# Reshaping a nanobody against a flavin reductase-like protein

The starting design is a 122-residue nanobody that lays its CDR3 loop across a flavin reductase-like domain-containing protein from Pseudomonadota. All structures and outcomes here are model predictions, so experiments could show something different.

Target: MEFDTRSLRDALGLFVTGVTVITARNEAGVPFGVTANSFNSVSMDPPLILWSLSRASRNVSAFKKAEHFCVHILRENQQELSRRFAMSDIDKFEGMEFEPGAGGVPILPGSAARLECRTYAQHDGGDHVIFLGEVIRIAADHDARPLLFHGGRYAVLSDTINS

Starting nanobody: QVQLQESGGGLVQAGGSLRLSCAASGTGFEDDAFGWYRQAPGKERELVASIISEGFTIYADSVKGRFTISRDNAKNTVYLQMNSLKPEDTAVYYCAVLQPDPYSLDDYKKYWGQGTQVTVSS

The predicted pose of the binder on its target:
């Protein structure tokens, strides 16, 4: 290889992303979720999105079995929620209010947008699994400003160009 | 090259108080989540308290109402105030930091301090 893992990670980190929290229920009906910044749109017809999850995640087996999941696109003030769902050794849903969505998946309050998905396909992504979801319900707050991730740090939008 | 150094441990009588400190070096202190863990002899390391951001803290049930985690960003230091100590709190206490990878929020690293002994006598 002409590069090391650190150089690749640093280069990939230059690509700014939004931040999502993705929720589902396992076969026992227990809610689970993870923070992800791998979200992207895929198709308008059918309406598809993708995201990916490390095979090392405790949640990968449960996501592979889930028939539904919800993608929450986070607001600029939801850094705490992002960090909460990135941690693996806490009860992420303790003390949290949420409502059932499609397939009973947890709908978390306060996001900039949410996309309720039916699992469409899964693909091998090396040390990750790629999940595709068909969007079946949406909600959005068009005034919301998103939480961003860049270079290993959270960020917010500045002024728009030529607004 | 995150480095964490715990201090403030020692011997204390039941009902007493201790304040642990974790001095952190490295960039991104304000952006990182920190935790205090403990490990009693013959037991697995368990989470005691976590400070995920300013104003967002999580506590194990066994310490709620007795322990308080806090951070001082000017000193790059995380604290654990331990009140109403019980013999069951006897353990080595470790500070930990979780740093997100530059490219991915689902692939992060945990770094540990060396630990500080807390012994609560009855």

Numbering is sequential along each chain, with no antibody scheme. The binder's Leu105 nestles among the target's Val19, Thr35, Asn37, Phe149 and Tyr154, while CDR2 rests on the target's Glu80, Arg83, Arg84, Met87 and Ile90. Salt bridges link the binder's Asp31 to the target's Arg153, its Asp101 and Asp107 to Arg9, and its Lys110 to Asp89.

Each design makes replacements in the binder and is compared with the parent sequence, the best so far. Only improvements are carried forward.

## Ser104Gln and Leu105Ile

Should glutamine in place of Ser104 and isoleucine in place of Leu105 go into affinity maturation?

They are optional, as predicted binding is about the same. Ile105 keeps leucine's contacts, suggesting that either greasy side chain fits. Gln104 gains a hydrogen bond to the target's His128, but the binder's Asp106 loses one to the backbone of the target's Ser54.

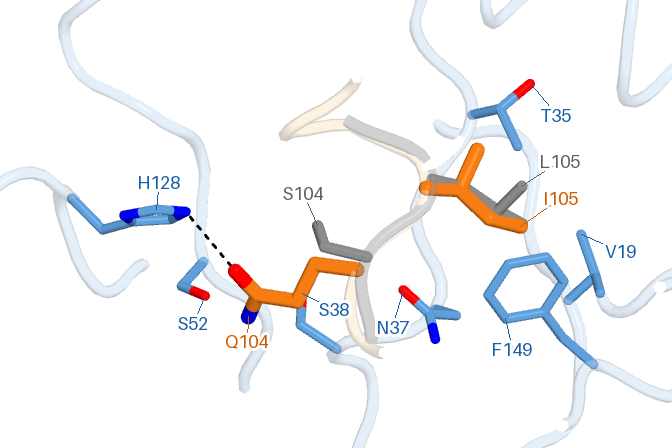
Ser104Gln and Leu105Ile near the target's Val19, Asn37, His128 and Phe149, with old side chains gray, new ones orange and target residues blue. The close-ups each come from a single predicted structure, whose polar contacts are dashed; the text follows the consensus of the predictions, so the two can differ.

## Ser53Arg and Pro102His

Is it true that arginine in place of Ser53 and histidine in place of Pro102 would impair recognition?

Yes, predicted recognition suffers. In the parent sequence, Ser53 hydrogen-bonds to the target's Glu80, and Pro102 bonds backbone to backbone with the target's Gly152. The larger residues may crowd these spots, but no reliable pose emerges to show it.

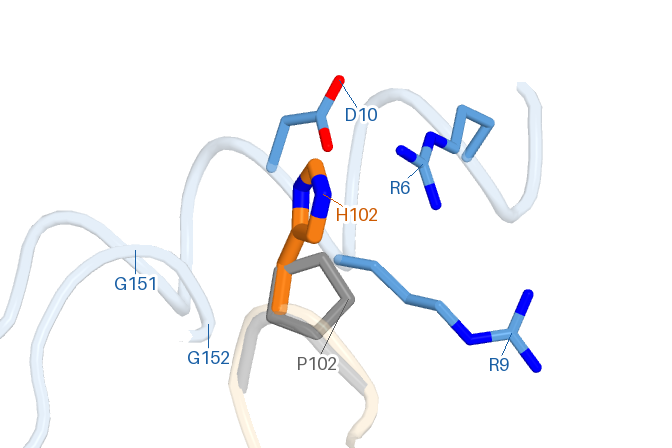
Pro102His beside the target's Arg9, Gly151 and Gly152.

## Asp31Leu and Ile58Gln

Does the design with leucine in place of Asp31 and glutamine in place of Ile58 enhance binding?

Yes, predicted binding improves, and both are kept. Ile58 only leans on the target's Ile90, whereas glutamine's amide also hydrogen-bonds to the target's Glu94 and Asp91 backbone. That may outweigh the salt bridges lost between binder Asp31 and target Arg153, and between binder Lys64 and target Glu94.

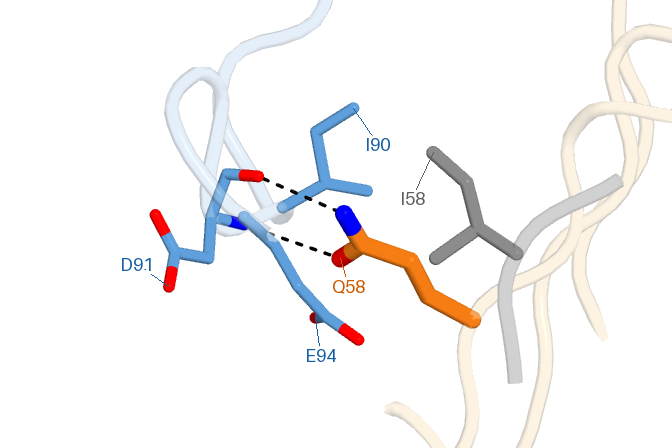
Ile58Gln with the target's Ile90, Asp91 and Glu94.

## Ile52Val and Tyr108Leu

Do valine in place of Ile52 and leucine in place of Tyr108 belong in affinity maturation?

Yes, they are predicted to boost binding and join the parent sequence. Valine stays on the target's Arg83, trading Arg84 and Met87 for Glu80. Leu108 only grazes the target's Ala86, where tyrosine packs, while the binder's Leu98 settles on the target's Met87. These shifts do not clearly explain the gain.

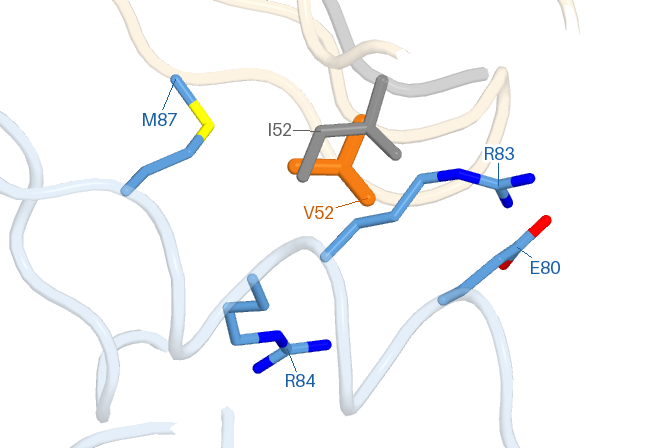
Ile52Val among the target's Glu80, Arg83, Arg84 and Met87.

## Leu31Asp and Ser53Thr

Would aspartate in place of Leu31 and threonine in place of Ser53 impair recognition?

They would, according to the prediction. Asp31 keeps a backbone hydrogen bond to the target's Arg83, but gives up leucine's packing on the target's Arg153 without forming a salt bridge. Thr53 touches the target's Glu80 but lacks serine's hydrogen bond. Either loss could matter.

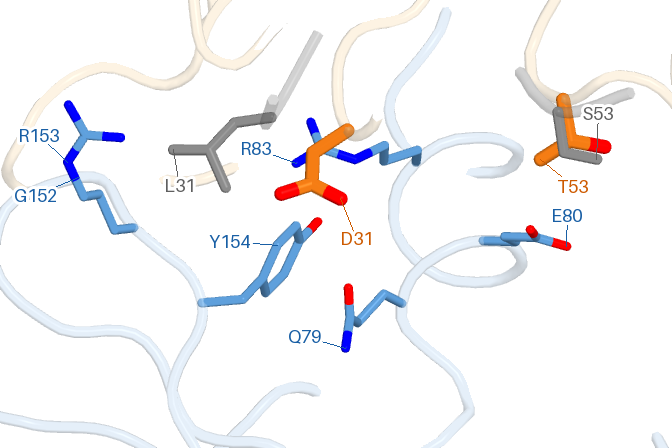
Leu31Asp and Ser53Thr near the target's Glu80, Arg83 and Arg153.

## Phe56Leu and Asp101Ser

Is binding enhanced by leucine in place of Phe56 and serine in place of Asp101?

No, predicted binding falls. Phenylalanine spans the target's Arg84 and Ile90, while leucine reaches only Arg84. Short, neutral Ser101 cannot keep aspartate's salt bridge to the target's Arg9, so lost packing and lost charge pairing are both plausible causes.

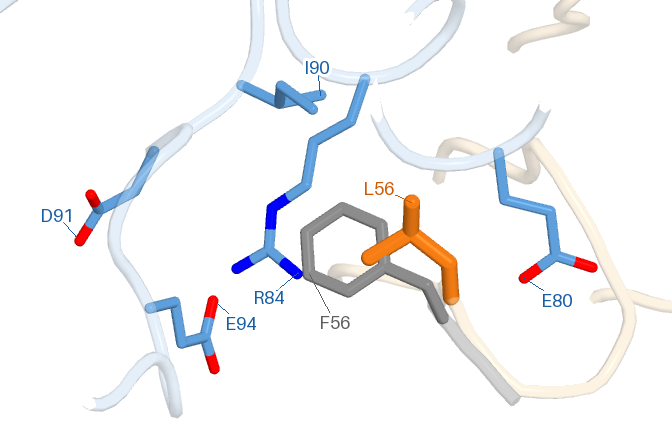
Phe56Leu near the target's Arg84 and Ile90.

## Gly28Asn and Leu98Trp

Should asparagine in place of Gly28 and tryptophan in place of Leu98 enter affinity maturation?

Yes, they are expected to strengthen binding, and both carry forward. Tryptophan packs on the target's Met87 as leucine does, and adds a hydrogen bond to the target's Ser88, something leucine's side chain cannot offer. Asn28 just brushes the target's Arg153, where glycine has no lasting contact, so tryptophan seems the likelier contributor.

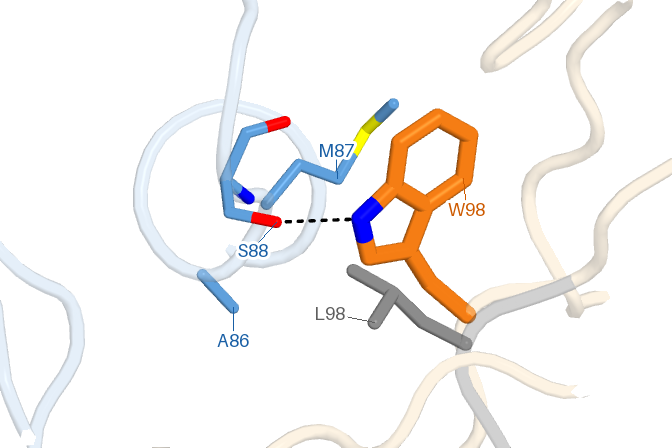
Leu98Trp with the target's Ala86, Met87 and Ser88.

## Phe56Met and Gln58Lys

Is it true that methionine in place of Phe56 and lysine in place of Gln58 would harm recognition?

It is, and the predicted loss is large. In the parent sequence, Phe56 rests on the target's Arg84, and Gln58 hydrogen-bonds to the target's Asp91 backbone and Glu94. Lysine might seem suited to those acidic neighbors, but the design yields no dependable pose, leaving the cause open.

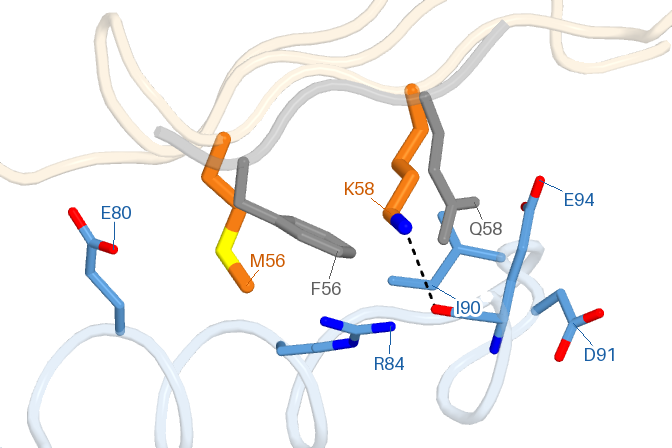
Phe56Met and Gln58Lys near the target's Arg84, Asp91 and Glu94.

## Ser53Pro and Ser104Val

Does the design with proline in place of Ser53 and valine in place of Ser104 bind more strongly?

No, predicted binding is essentially unaltered. Proline trades serine's hydrogen bond to the target's Glu80 for packing on the target's Arg83, which also gains a salt bridge from the binder's Glu54, perhaps compensating. Val104, like serine, only skims the target's Asn37.

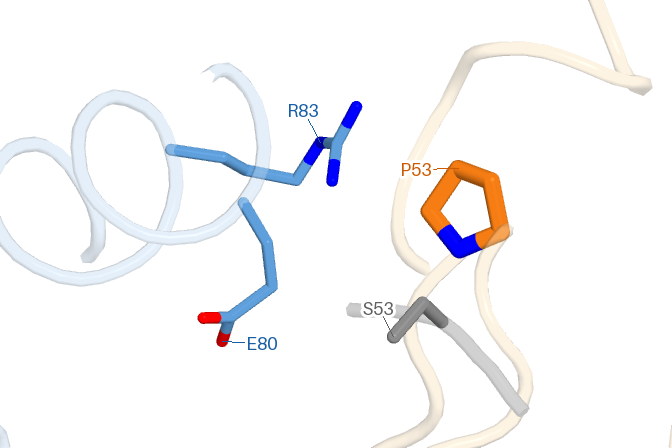
Ser53Pro beside the target's Glu80 and Arg83.

## Leu31Asp and Ala33Ser

Are aspartate in place of Leu31 and serine in place of Ala33 worth taking into affinity maturation?

Yes, predicted binding rises, and the parent sequence takes both. This time Asp31 forms a salt bridge with the target's Arg153. Ser33 packs on the target's Met87 as alanine does, and the backbones of the binder's Glu30 and Val52 gain hydrogen bonds to the target's Arg83. Given its earlier showing, aspartate's value probably depends on its surroundings.

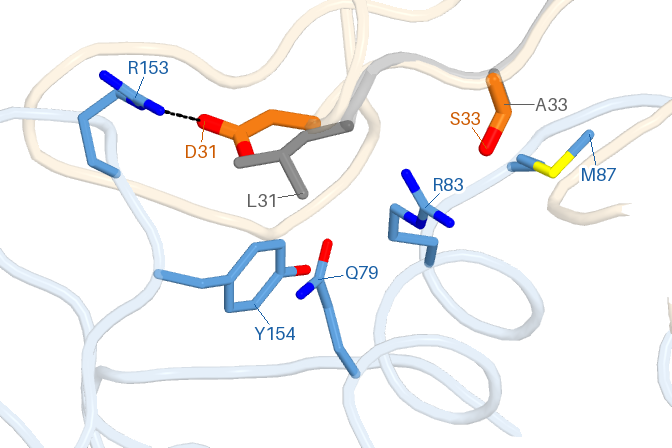
Leu31Asp and Ala33Ser near the target's Arg83, Met87 and Arg153.

## Ser104Arg and Asp107Glu

Would arginine in place of Ser104 and glutamate in place of Asp107 impair recognition?

No, predicted recognition holds steady. Arg104 hydrogen-bonds to the target's Ser52, where serine makes only glancing contacts nearby. Glu107 exchanges aspartate's hold on the target's Ser57 for bonds to Arg9 and His128. It also nears the target's Asp127, and the binder's Lys109 nears the target's Arg9, so like charges may offset the gains.

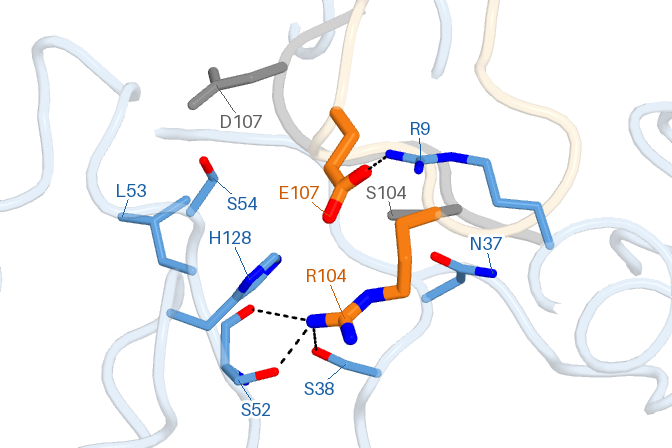
Ser104Arg and Asp107Glu near the target's Arg9, Ser52 and His128, with the old binder overlaid on the new pose.

## Pro100Thr and Lys110Leu

Do threonine in place of Pro100 and leucine in place of Lys110 enhance binding?

No, computed binding stays about level. Thr100 loses proline's packing on the target's Phe149, and uncharged Leu110 forfeits the salt bridge to the target's Asp89. Apparently neither contact is essential here.

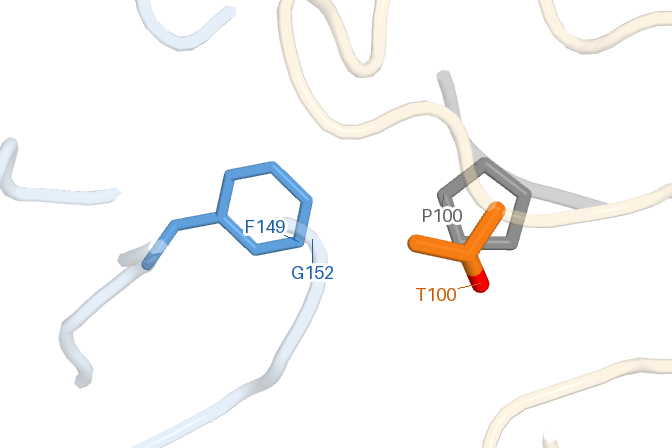
Pro100Thr near the target's Phe149 and Gly152.

## Gln58Lys and Trp98Asn

Should lysine in place of Gln58 and asparagine in place of Trp98 go into affinity maturation?

No, they are predicted to undermine binding severely. The pair removes the glutamine that bonds to the target's Asp91 backbone and the tryptophan that engages the target's Met87 and Ser88. No trustworthy pose results, as in the other Lys58 design, though neither isolates lysine.

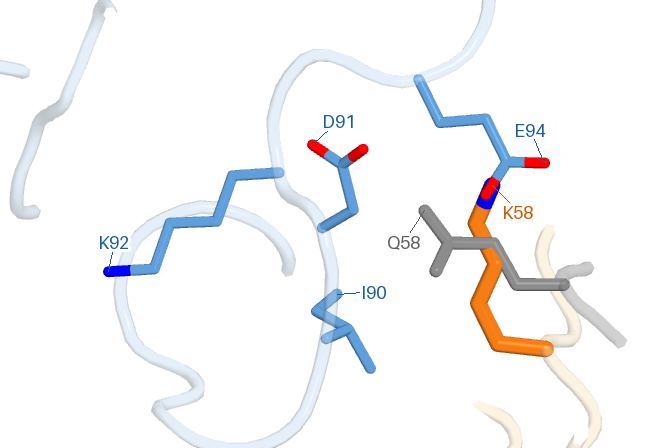
Gln58Lys beside the target's Ile90, Asp91, Lys92 and Glu94.

## Gly55Arg and Pro100Leu

Is it true that arginine in place of Gly55 and leucine in place of Pro100 would weaken recognition?

No, predicted recognition improves, and both are kept. Glycine makes no stable contact, whereas arginine's long, positive side chain forms a salt bridge with the target's Glu80. Leu100 packs on the target's Tyr154 instead of proline's partner, Phe149. Together these may outweigh the lost backbone bond between binder Pro102 and target Gly152.

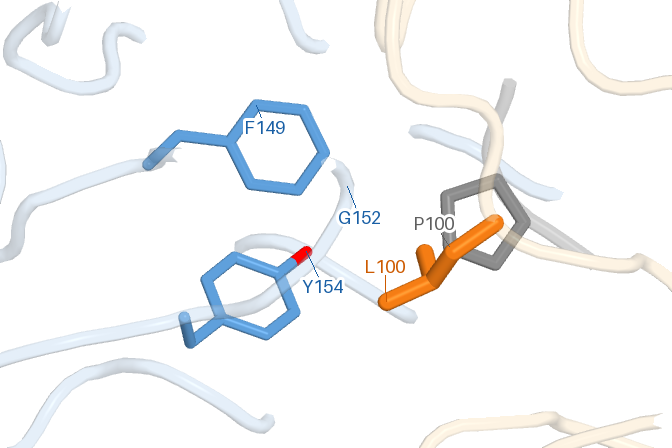
Pro100Leu with the target's Phe149, Gly152 and Tyr154.

## Trp98Asn and Asp107Leu

Does the design with asparagine in place of Trp98 and leucine in place of Asp107 enhance binding?

No, predicted binding drops sharply. Asn98 still touches the target's Met87, but lacks tryptophan's broad ring and its hydrogen bond to the target's Ser88. Leu107 keeps aspartate's packing on the target's Ser54 and adds Ala56. Both Asn98 designs fare much worse, suggesting that tryptophan matters.

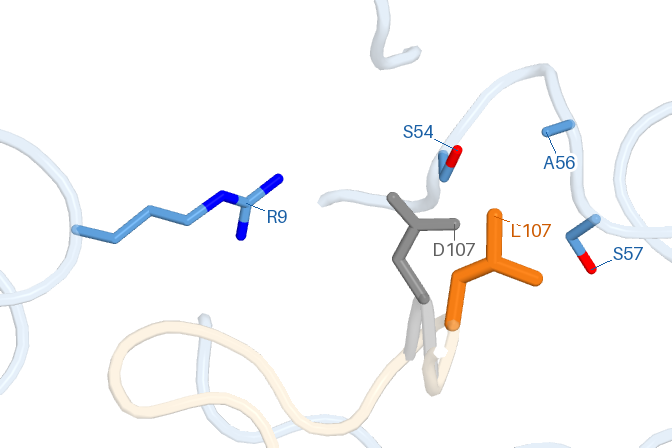
Asp107Leu near the target's Arg9, Ser54, Ala56 and Ser57.

## Asp31Glu and Ser50Gly

Do glutamate in place of Asp31 and glycine in place of Ser50 belong in affinity maturation?

They are optional, with predicted binding little changed. Glu31 preserves the salt bridge to the target's Arg153 and adds a hydrogen bond to the target's Tyr154 backbone, so either acid seems to serve. Gly50, like serine, hardly meets the target's Met87.

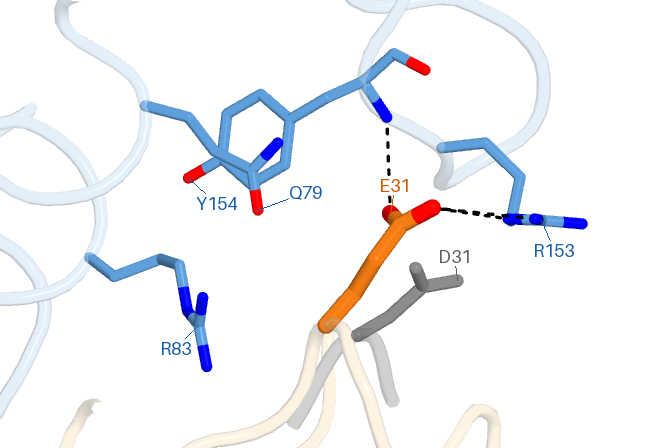
Asp31Glu with the target's Arg83, Arg153 and Tyr154.

## What this target wants from a binder

The best design is the one that introduces Arg55 and Leu100. It also differs from the start by Asn28, Ser33, Val52, Gln58, Trp98 and Leu108, and is predicted to bind far better, with a confidently modelled interface.

Final nanobody: QVQLQESGGGLVQAGGSLRLSCAASGTNFEDDSFGWYRQAPGKERELVASIVSERFTQYADSVKGRFTISRDNAKNTVYLQMNSLKPEDTAVYYCAVWQLDPYSLDDLKKYWGQGTQVTVSS

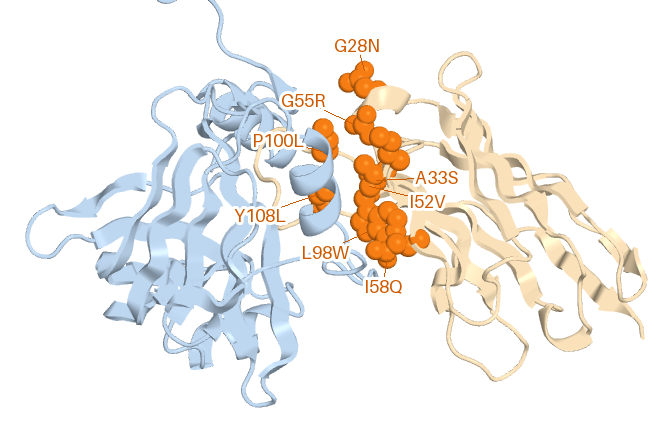
The final complex, with the target pale blue, the binder pale orange and side chains that differ from the start as orange spheres.

The predictions favor a hydrophobic center: leucine or isoleucine at binder position 105 against the target's Val19, Phe149 and Tyr154, leucine at 100 beside it, and tryptophan at 98 on the target's Met87 and Ser88. Around it they favor matched polar groups: the binder's Gln58 for the target's Asp91 and Glu94, Arg55 for Glu80, Asp101 for Arg9, and an acid at 31 where it can reach Arg153. Binder backbone bonds to the target's Arg83 and Asn37 complete the modelled interface, while binder position 104 tolerates varied side chains.

The predictions argue most strongly against Lys58 and Asn98 in the binder, and more tentatively against losing its Phe56 or Asp101, or introducing Arg53, Thr53 or His102. Every replacement comes paired with another, so these individual preferences remain inferences.